An exposed β-strand poses two chemical problems for a binder: its backbone needs hydrogen-bond partners, and its side chains need compatible neighbours. At this site on SecB, a bacterial protein-export chaperone, several of those side chains were acidic, with nonpolar residues lying close by.

The SecB sequence was: MARKTRSTSKKQDDKTKTEAAKDAPETEVTETPATPATAETASPATGDAAQPMLVINGQYIKDLSFEVPNAPAVFTQTGTPPEIPINIDVKARNVQANIYEVVIDIRIDAKIKNDPAFILELSYGGVFTINVPQENLQPVLLIECPRLMFPYARNIVSDITRDGGFAPLMLSPIDFAQLYRQRMQQAAEAKS

The starting design, a 90-residue minibinder, was: MREEYTLIFKARNGRAYVEVYDSRGRLLARAFKEDASPESWRRIIRRLKERILEYLRIDPEALERALEEVIEEQERDPEVYRRVTIRERR

Predicted starting complex, target first:
Amino acid sequence: MARKTRSTSKKQDDKTKTEAAKDAPETEVTETPATPATAETASPATGDAAQPMLVINGQYIKDLSFEVPNAPAVFTQTGTPPEIPINIDVKARNVQANIYEVVIDIRIDAKIKNDPAFILELSYGGVFTINVPQENLQPVLLIECPRLMFPYARNIVSDITRDGGFAPLMLSPIDFAQLYRQRMQQAAEAKS
Amino acid sequence: MREEYTLIFKARNGRAYVEVYDSRGRLLARAFKEDASPESWRRIIRRLKERILEYLRIDPEALERALEEVIEEQERDPEVYRRVTIRERR
Repeated sequence: MARKTRSTSKKQDDKTKTEAAKDAPETEVTETPATPATAETASPATGDAAQPMLVINGQYIKDLSFEVPNAPAVFTQTGTPPEIPINIDVKARNVQANIYEVVIDIRIDAKIKNDPAFILELSYGGVFTINVPQENLQPVLLIECPRLMFPYARNIVSDITRDGGFAPLMLSPIDFAQLYRQRMQQAAEAKS
Repeated sequence: MREEYTLIFKARNGRAYVEVYDSRGRLLARAFKEDASPESWRRIIRRLKERILEYLRIDPEALERALEEVIEEQERDPEVYRRVTIRERR
């Protein structure tokens, strides 16, 4: 298990960590506001029609814990792939008028032959300004917002599992629309 | 030959961060709280004790001492960085 050669994360993570400042000219140019491409000529009205329906104001880690309780013994079991059950949930709350916090909760209890490999708990938050009709608010909060946030949470999980001496765990894409429908169905059944 | 663990405690912008590494540089634990209160620090350490001490032989008294030093240092300066090396017990 070569620990030094794995520190290449700087090269890949640098582009994600520094994307706020340096990602490609297109990113910096296009981040000059998603809207100007067409609207600038028509002098978009300053009314509600000119405002974007969804703005990402920020993303951050709210809570994180990662443990490798069976080290170093776990690292001698290189021939057996771990079982990695992953639990994902999404929640949202109103912070102030039209501003919401969305949180993706990820819980992973990885095991090799019933022995713990690693335990990961991540609460990853994002703040959004949302200008949509009330009937559309819940799907935006629980489907669209987490879809936009998930790649960053995936990278956190990948990096931390690599840092722990495991193969980087790359979370599969999540169908947040299906997750939302399942939760709505479970809530309806619980009331009956 | 007893294992050595490196613990890093960091308080920055009101947030608490703890990392534990083994002697080969592998990350054995990481915890983060948005709030660097004494309660958050104690909750982090309690979780580490519950999840790590059963399998790792980190001296719990050394861990508690490091925690108290971080809390005391934070009373004087809210920005804390502390690196501690703790040898495996037994």

All structures and binding effects were predictions from modelled interfaces, not measurements.

In the starting model, the binder's third strand paired with the SecB strand, with backbone hydrogen bonds from Leu28, Arg30 and Phe32 to target Val68, Phe66 and Leu64. The binder's first helix and neighbouring loops supplied further contacts. Each mutant was compared with the parent sequence, meaning the best design up to that point.

## Glu34Asp and Ile52Leu

The mutant carrying Glu34Asp and Ile52Leu outperformed the starting design in silico. In the loop after the binder's third strand, Glu34 had formed a salt bridge with target Lys62. The shorter aspartate stayed against that lysine but made a backbone hydrogen bond instead, which may have extended the strand pairing. In the first helix, Leu52 rested against target Glu67 as isoleucine had. Binder Arg26 and Leu27 lost some contacts. Neither mutation was tested alone, and both entered the parent sequence.

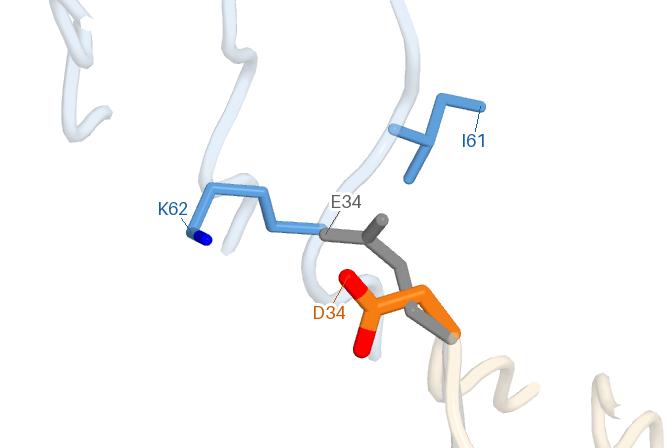
Glu34Asp near target Ile61 and Lys62, with the old binder laid onto the new pose, the old side chain gray, the new one orange and target residues blue. Each close-up shows one of several predicted models, with close polar atoms joined by dashes; the text goes by what most predictions agree on, which may be fewer bonds.

## Leu53Lys and Glu54Met

The predicted effect of Leu53Lys with Glu54Met was negative. Neither original residue, at the end of the binder's first helix, had a steady target contact. Lys53 met target Pro69 and Asn70 and formed a backbone hydrogen bond with the proline, while Met54 grazed target Pro69 and Ala71. However, the binder shifted and lost the backbone bond between its Asp34 and target Lys62, possibly a greater loss than the new contacts could repay.

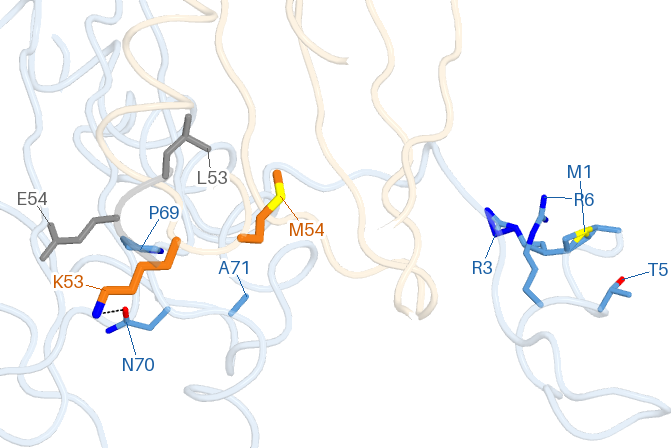
Leu53Lys and Glu54Met, with target residues including Pro69, Asn70 and Ala71.

## Phe32Tyr

Phe32Tyr was predicted to be tolerated, without a gain. Both rings at this third-strand position lay against target Ile61 and Lys62, and the backbone bond to target Leu64 persisted. The added hydroxyl apparently found nothing useful to do, and the parent sequence kept phenylalanine.

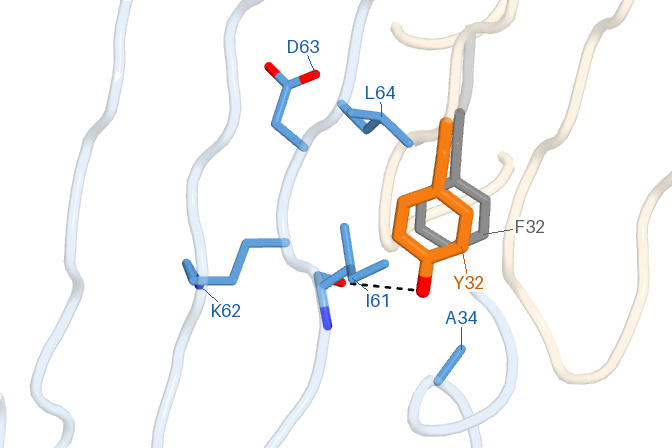
Phe32Tyr, with target residues including Ile61, Lys62, Asp63 and Leu64.

## Arg30Asn

Arg30Asn underperformed severely in silico. From the middle of the binder's pairing strand, arginine had lain against target Ile160 and formed a salt bridge with target Asp163. The mutant could not be placed reliably on SecB. Asparagine has the same backbone groups but is short and neutral, so lost reach and charge were the likely causes.

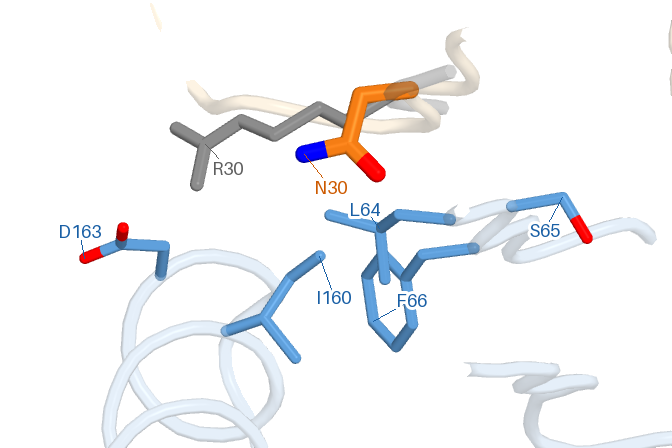
Arg30Asn laid onto the earlier design's pose, with target residues including Phe66, Ile160 and Asp163.

## Arg26Glu and Glu50Leu

Together, Arg26Glu and Glu50Leu were predicted to be highly damaging. The binder's loop residue Arg26 had leaned on target Phe75, whereas Glu50 in the first helix had no consistent partner on SecB. No dependable binding arrangement emerged. Reversing a positive charge near an acidic surface was a plausible cause, but its effect could not be separated from that of the new leucine.

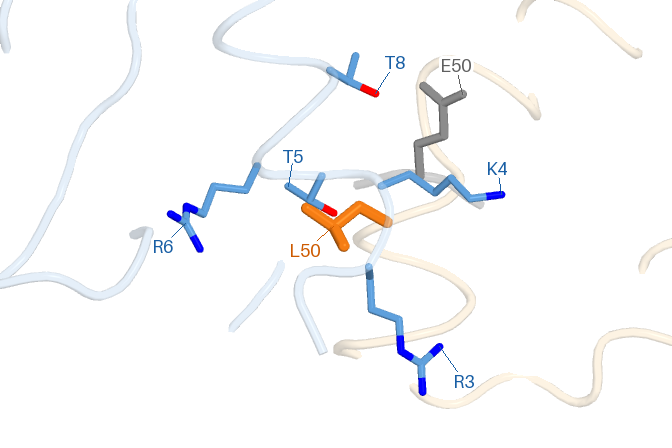
Glu50Leu laid onto the earlier design's pose, with target Arg3, Lys4, Thr5, Arg6 and Thr8.

## Asp34Phe and Leu56Asp

Combining Asp34Phe with Leu56Asp had a strongly negative predicted effect. Binder Asp34 had bonded to the backbone of target Lys62, while Leu56, in another loop, only brushed target Pro69 and Ala71. The mutant's position on SecB was uncertain. A bulky ring may have disturbed one loop, or a carboxylate may have suited the other's nonpolar neighbours poorly.

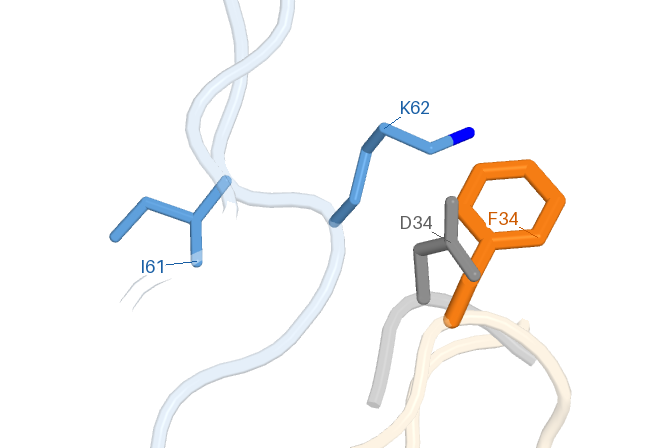
Asp34Phe laid onto the earlier design's pose, beside target Ile61 and Lys62.

## Tyr55Trp

The Tyr55Trp mutant underperformed the parent sequence by a wide margin in silico. Tyrosine in this binder loop had touched target Pro69, Asn70 and Pro116, but tryptophan retained only Pro69. Contacts gained by binder Leu27 and Leu28 did not compensate. The larger ring probably fitted this surface less well, despite remaining aromatic.

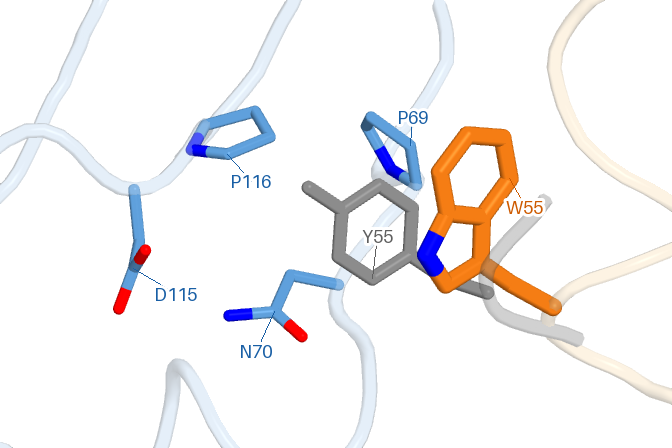
Tyr55Trp, with target Pro69, Asn70, Asp115 and Pro116.

## Arg51Leu

Arg51Leu was predicted to be very damaging. Reaching from the binder's first helix, arginine had formed salt bridges with target Glu67 and Glu121, hydrogen-bonded to target Ser65 and rested against target Ile119. With leucine, no trustworthy complex was obtained. Its hydrocarbon side chain can supply neither charge nor hydrogen bonds, which probably explained the loss.

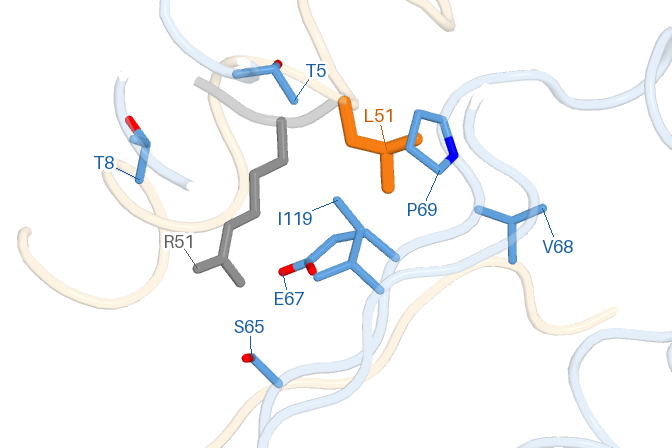
Arg51Leu laid onto the earlier design's pose, with target residues including Ser65, Glu67 and Ile119.

## Leu48Glu

For Leu48Glu, the predicted effect was sharply negative. This leucine in the binder's first helix had made only glancing contact with target Glu67, yet the mutant could not be positioned with confidence. The new carboxylate may have repelled Glu67, or the leucine may have been needed to support the binder's own fold.

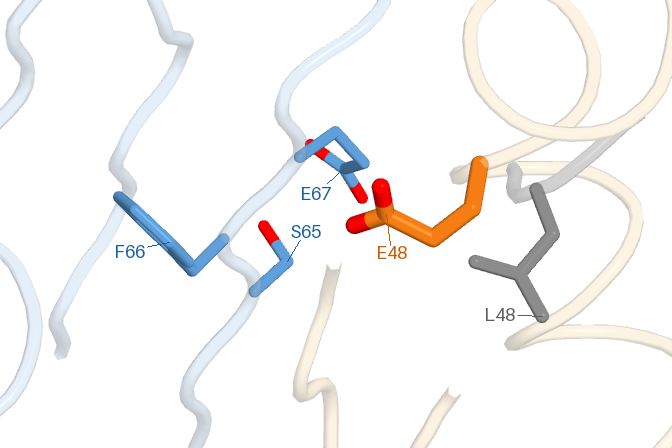
Leu48Glu laid onto the earlier design's pose, near target Ser65, Phe66 and Glu67.

## Ala31Ser

Ala31Ser greatly outperformed the parent sequence in silico. Alanine in the pairing strand had lightly touched target Leu64 and Ser65, and serine added only a faint contact with target Glu67. Elsewhere, binder Arg26 gained contact with target Pro72 and binder Leu52 with target Pro69, while binder Arg47 lost its hydrogen bond to target Ser65. A small hydroxyl may have suited these polar surroundings, but the contacts did not clearly explain so large a gain. Ser31 joined Asp34 and Leu52 in the parent sequence.

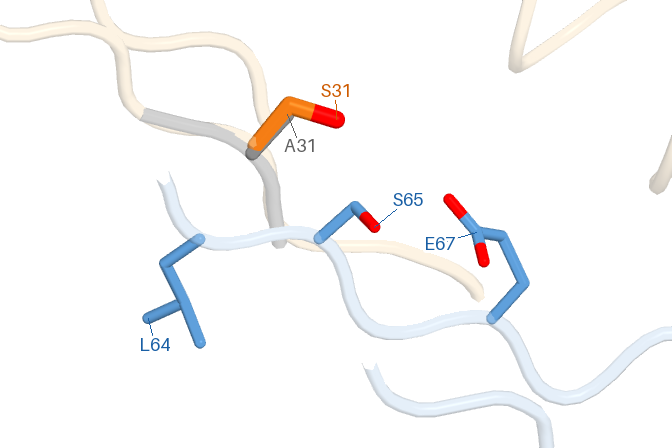
Ala31Ser, with target Leu64, Ser65 and Glu67.

## Ala29Gly and Tyr55Glu

Ala29Gly paired with Tyr55Glu was predicted to be severely damaging. In the binder's third strand, Ala29 had sat against target Glu67, whereas glycine only skimmed it and target Phe66. In the loop, Glu55 kept tyrosine's contact with target Pro69 but lost target Pro116. Binder Arg26 also left target Pro72. Glycine tends to destabilize strands and glutamate offers prolines no aromatic face, so either mutation could have contributed.

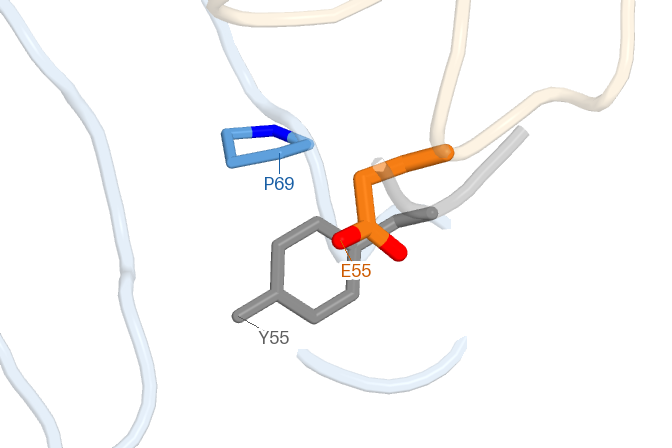
Tyr55Glu beside target Pro69, with the old binder laid onto the new pose.

## Arg51Tyr

In silico, Arg51Tyr underperformed badly. Binder Arg51 had been close to the like charge of target Arg107, but any relief from removing it was apparently outweighed by losing the salt bridges to target Glu67 and Glu121. As with leucine, the binding geometry became unreliable. Both results suggested a need for a long, positively charged side chain.

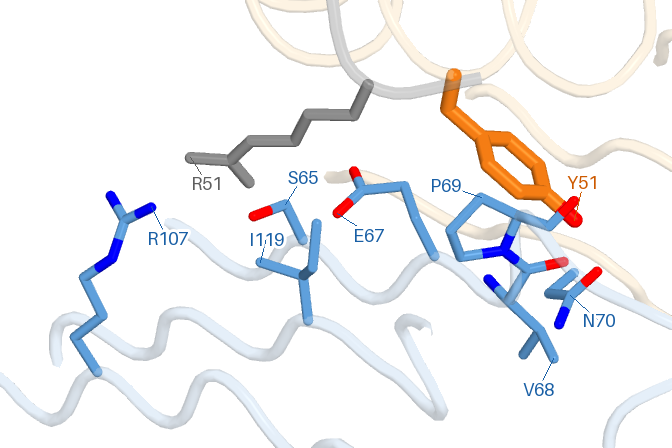
Arg51Tyr laid onto the earlier design's pose, with target residues including Ser65, Glu67, Arg107 and Ile119.

## Arg15Glu

Arg15Glu had a large negative predicted effect. Neither residue at this position in the binder's second strand made steady contact with SecB. Nevertheless, the binder moved: its Arg26 traded target Pro72 for Gly164 and Gly165, its Ala29 left target Glu67, and its Leu27 replaced Arg30 against target Ile160. Direct contacts at the mutated position offered no explanation, although longer-range repulsion or a change within the binder was possible.

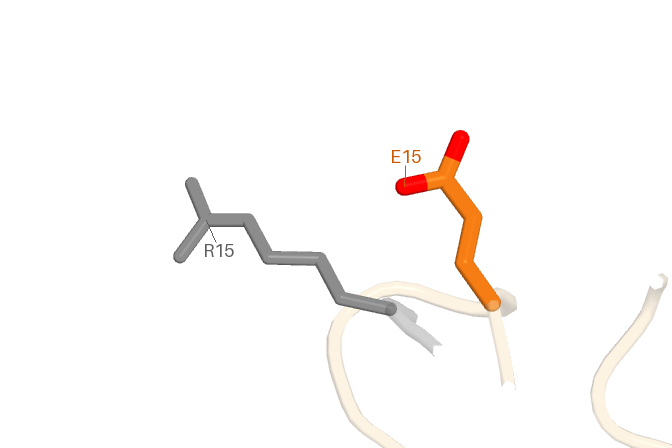
Arg15Glu, with no target residue close enough to be drawn.

## Leu56His and Arg65Glu

Leu56His with Arg65Glu performed about as well as the parent sequence in silico. Where the binder's loop leucine had brushed target Pro69 and Ala71, histidine hydrogen-bonded to their backbones. Binder position 65, in the second helix, had no steady target contact before or after. The binder shifted, and its Leu52 lost contact with target Pro69. Neither mutation was retained.

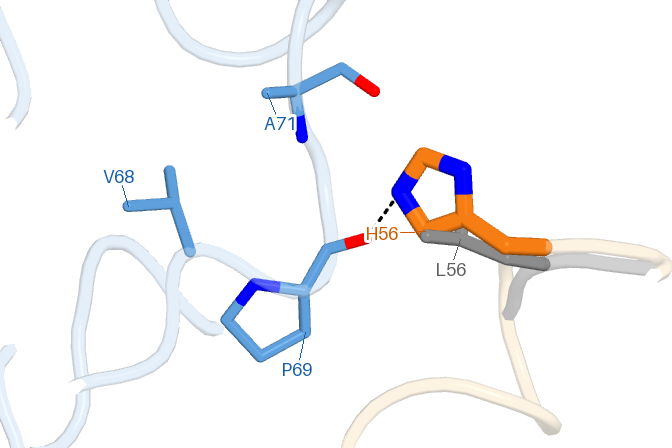
Leu56His near target Val68, Pro69 and Ala71, with the old binder laid onto the new pose.

## Leu56His

Alone, Leu56His was predicted to be tolerated but no better. Histidine again bonded to the backbones of target Pro69 and Ala71, and binder Leu52 again lost Pro69. That loss, or the cost of removing water from polar groups, may have cancelled the new bonds' benefit. The parent sequence kept leucine.

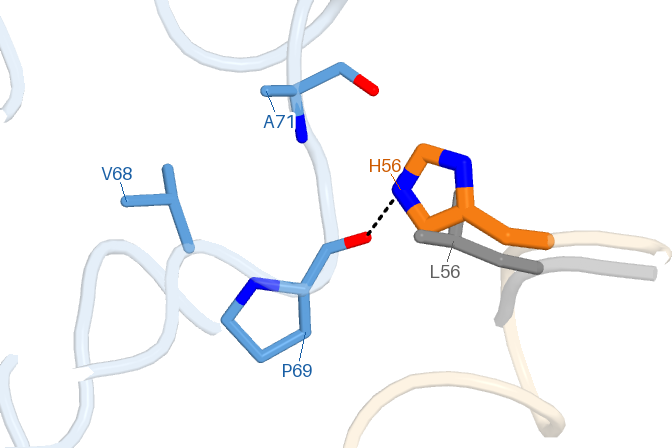
Leu56His, with target Val68, Pro69 and Ala71.

## Arg43Lys and Leu56His

The predicted effect of Arg43Lys with Leu56His was neutral. Position 43 in the binder's first helix had no lasting target contact with either basic residue, and the exchange of contacts around His56 recurred. Binder Arg47 regained its hydrogen bond to target Ser65 and binder Tyr55 reached target Asn70, without a net benefit. Neither mutation was carried forward.

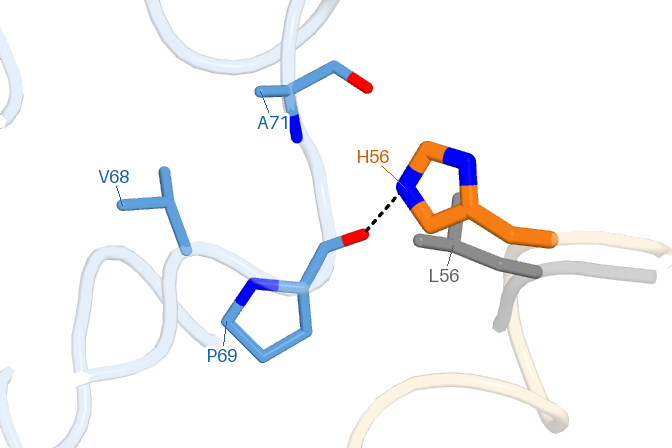
Leu56His in the double mutant, beside target Val68, Pro69 and Ala71.

## What SecB wanted from a binder

The best design carried Ala31Ser, Glu34Asp and Ile52Leu, and it far outperformed the starting design in silico.

Its sequence was: MREEYTLIFKARNGRAYVEVYDSRGRLLARSFKDDASPESWRRIIRRLKERLLEYLRIDPEALERALEEVIEEQERDPEVYRRVTIRERR

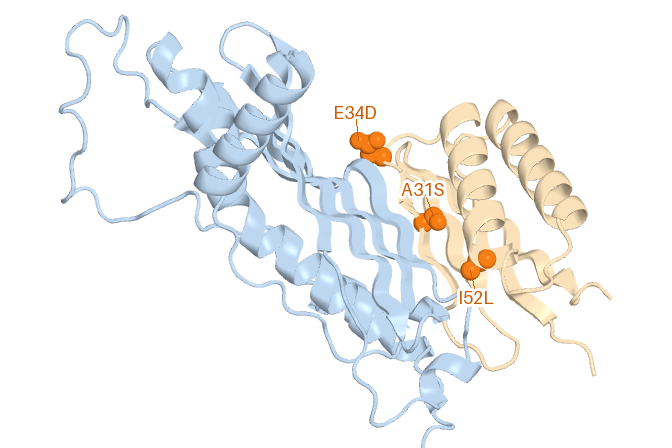
The final complex, with SecB pale blue, the binder pale orange and the side chains changed from the start shown as orange spheres.

The predictions favored a binder strand paired with SecB through the backbones of Leu28, Arg30 and Phe32, continuing into loop residue Asp34. Serine was much preferred to alanine at binder position 31, and either phenylalanine or tyrosine served at 32. Asp34 and Leu52 were supported only as a pair.

Around that strand, the predictions favored long, positive side chains facing acidic residues, especially binder Arg30 at target Asp163 and binder Arg51 at target Glu67 and Glu121. Binder Lys33 and Arg47 also formed salt bridges with target Asp63, though neither was varied. At binder position 55, tyrosine spanning target Pro69 and Pro116 was the best residue tried.

The changes to avoid, by these predictions, were neutral replacements for binder Arg30 or Arg51, tryptophan at 55, and glutamate at 15 or 48. Extra hydrogen bonds to the target's Pro69 loop brought no net predicted gain.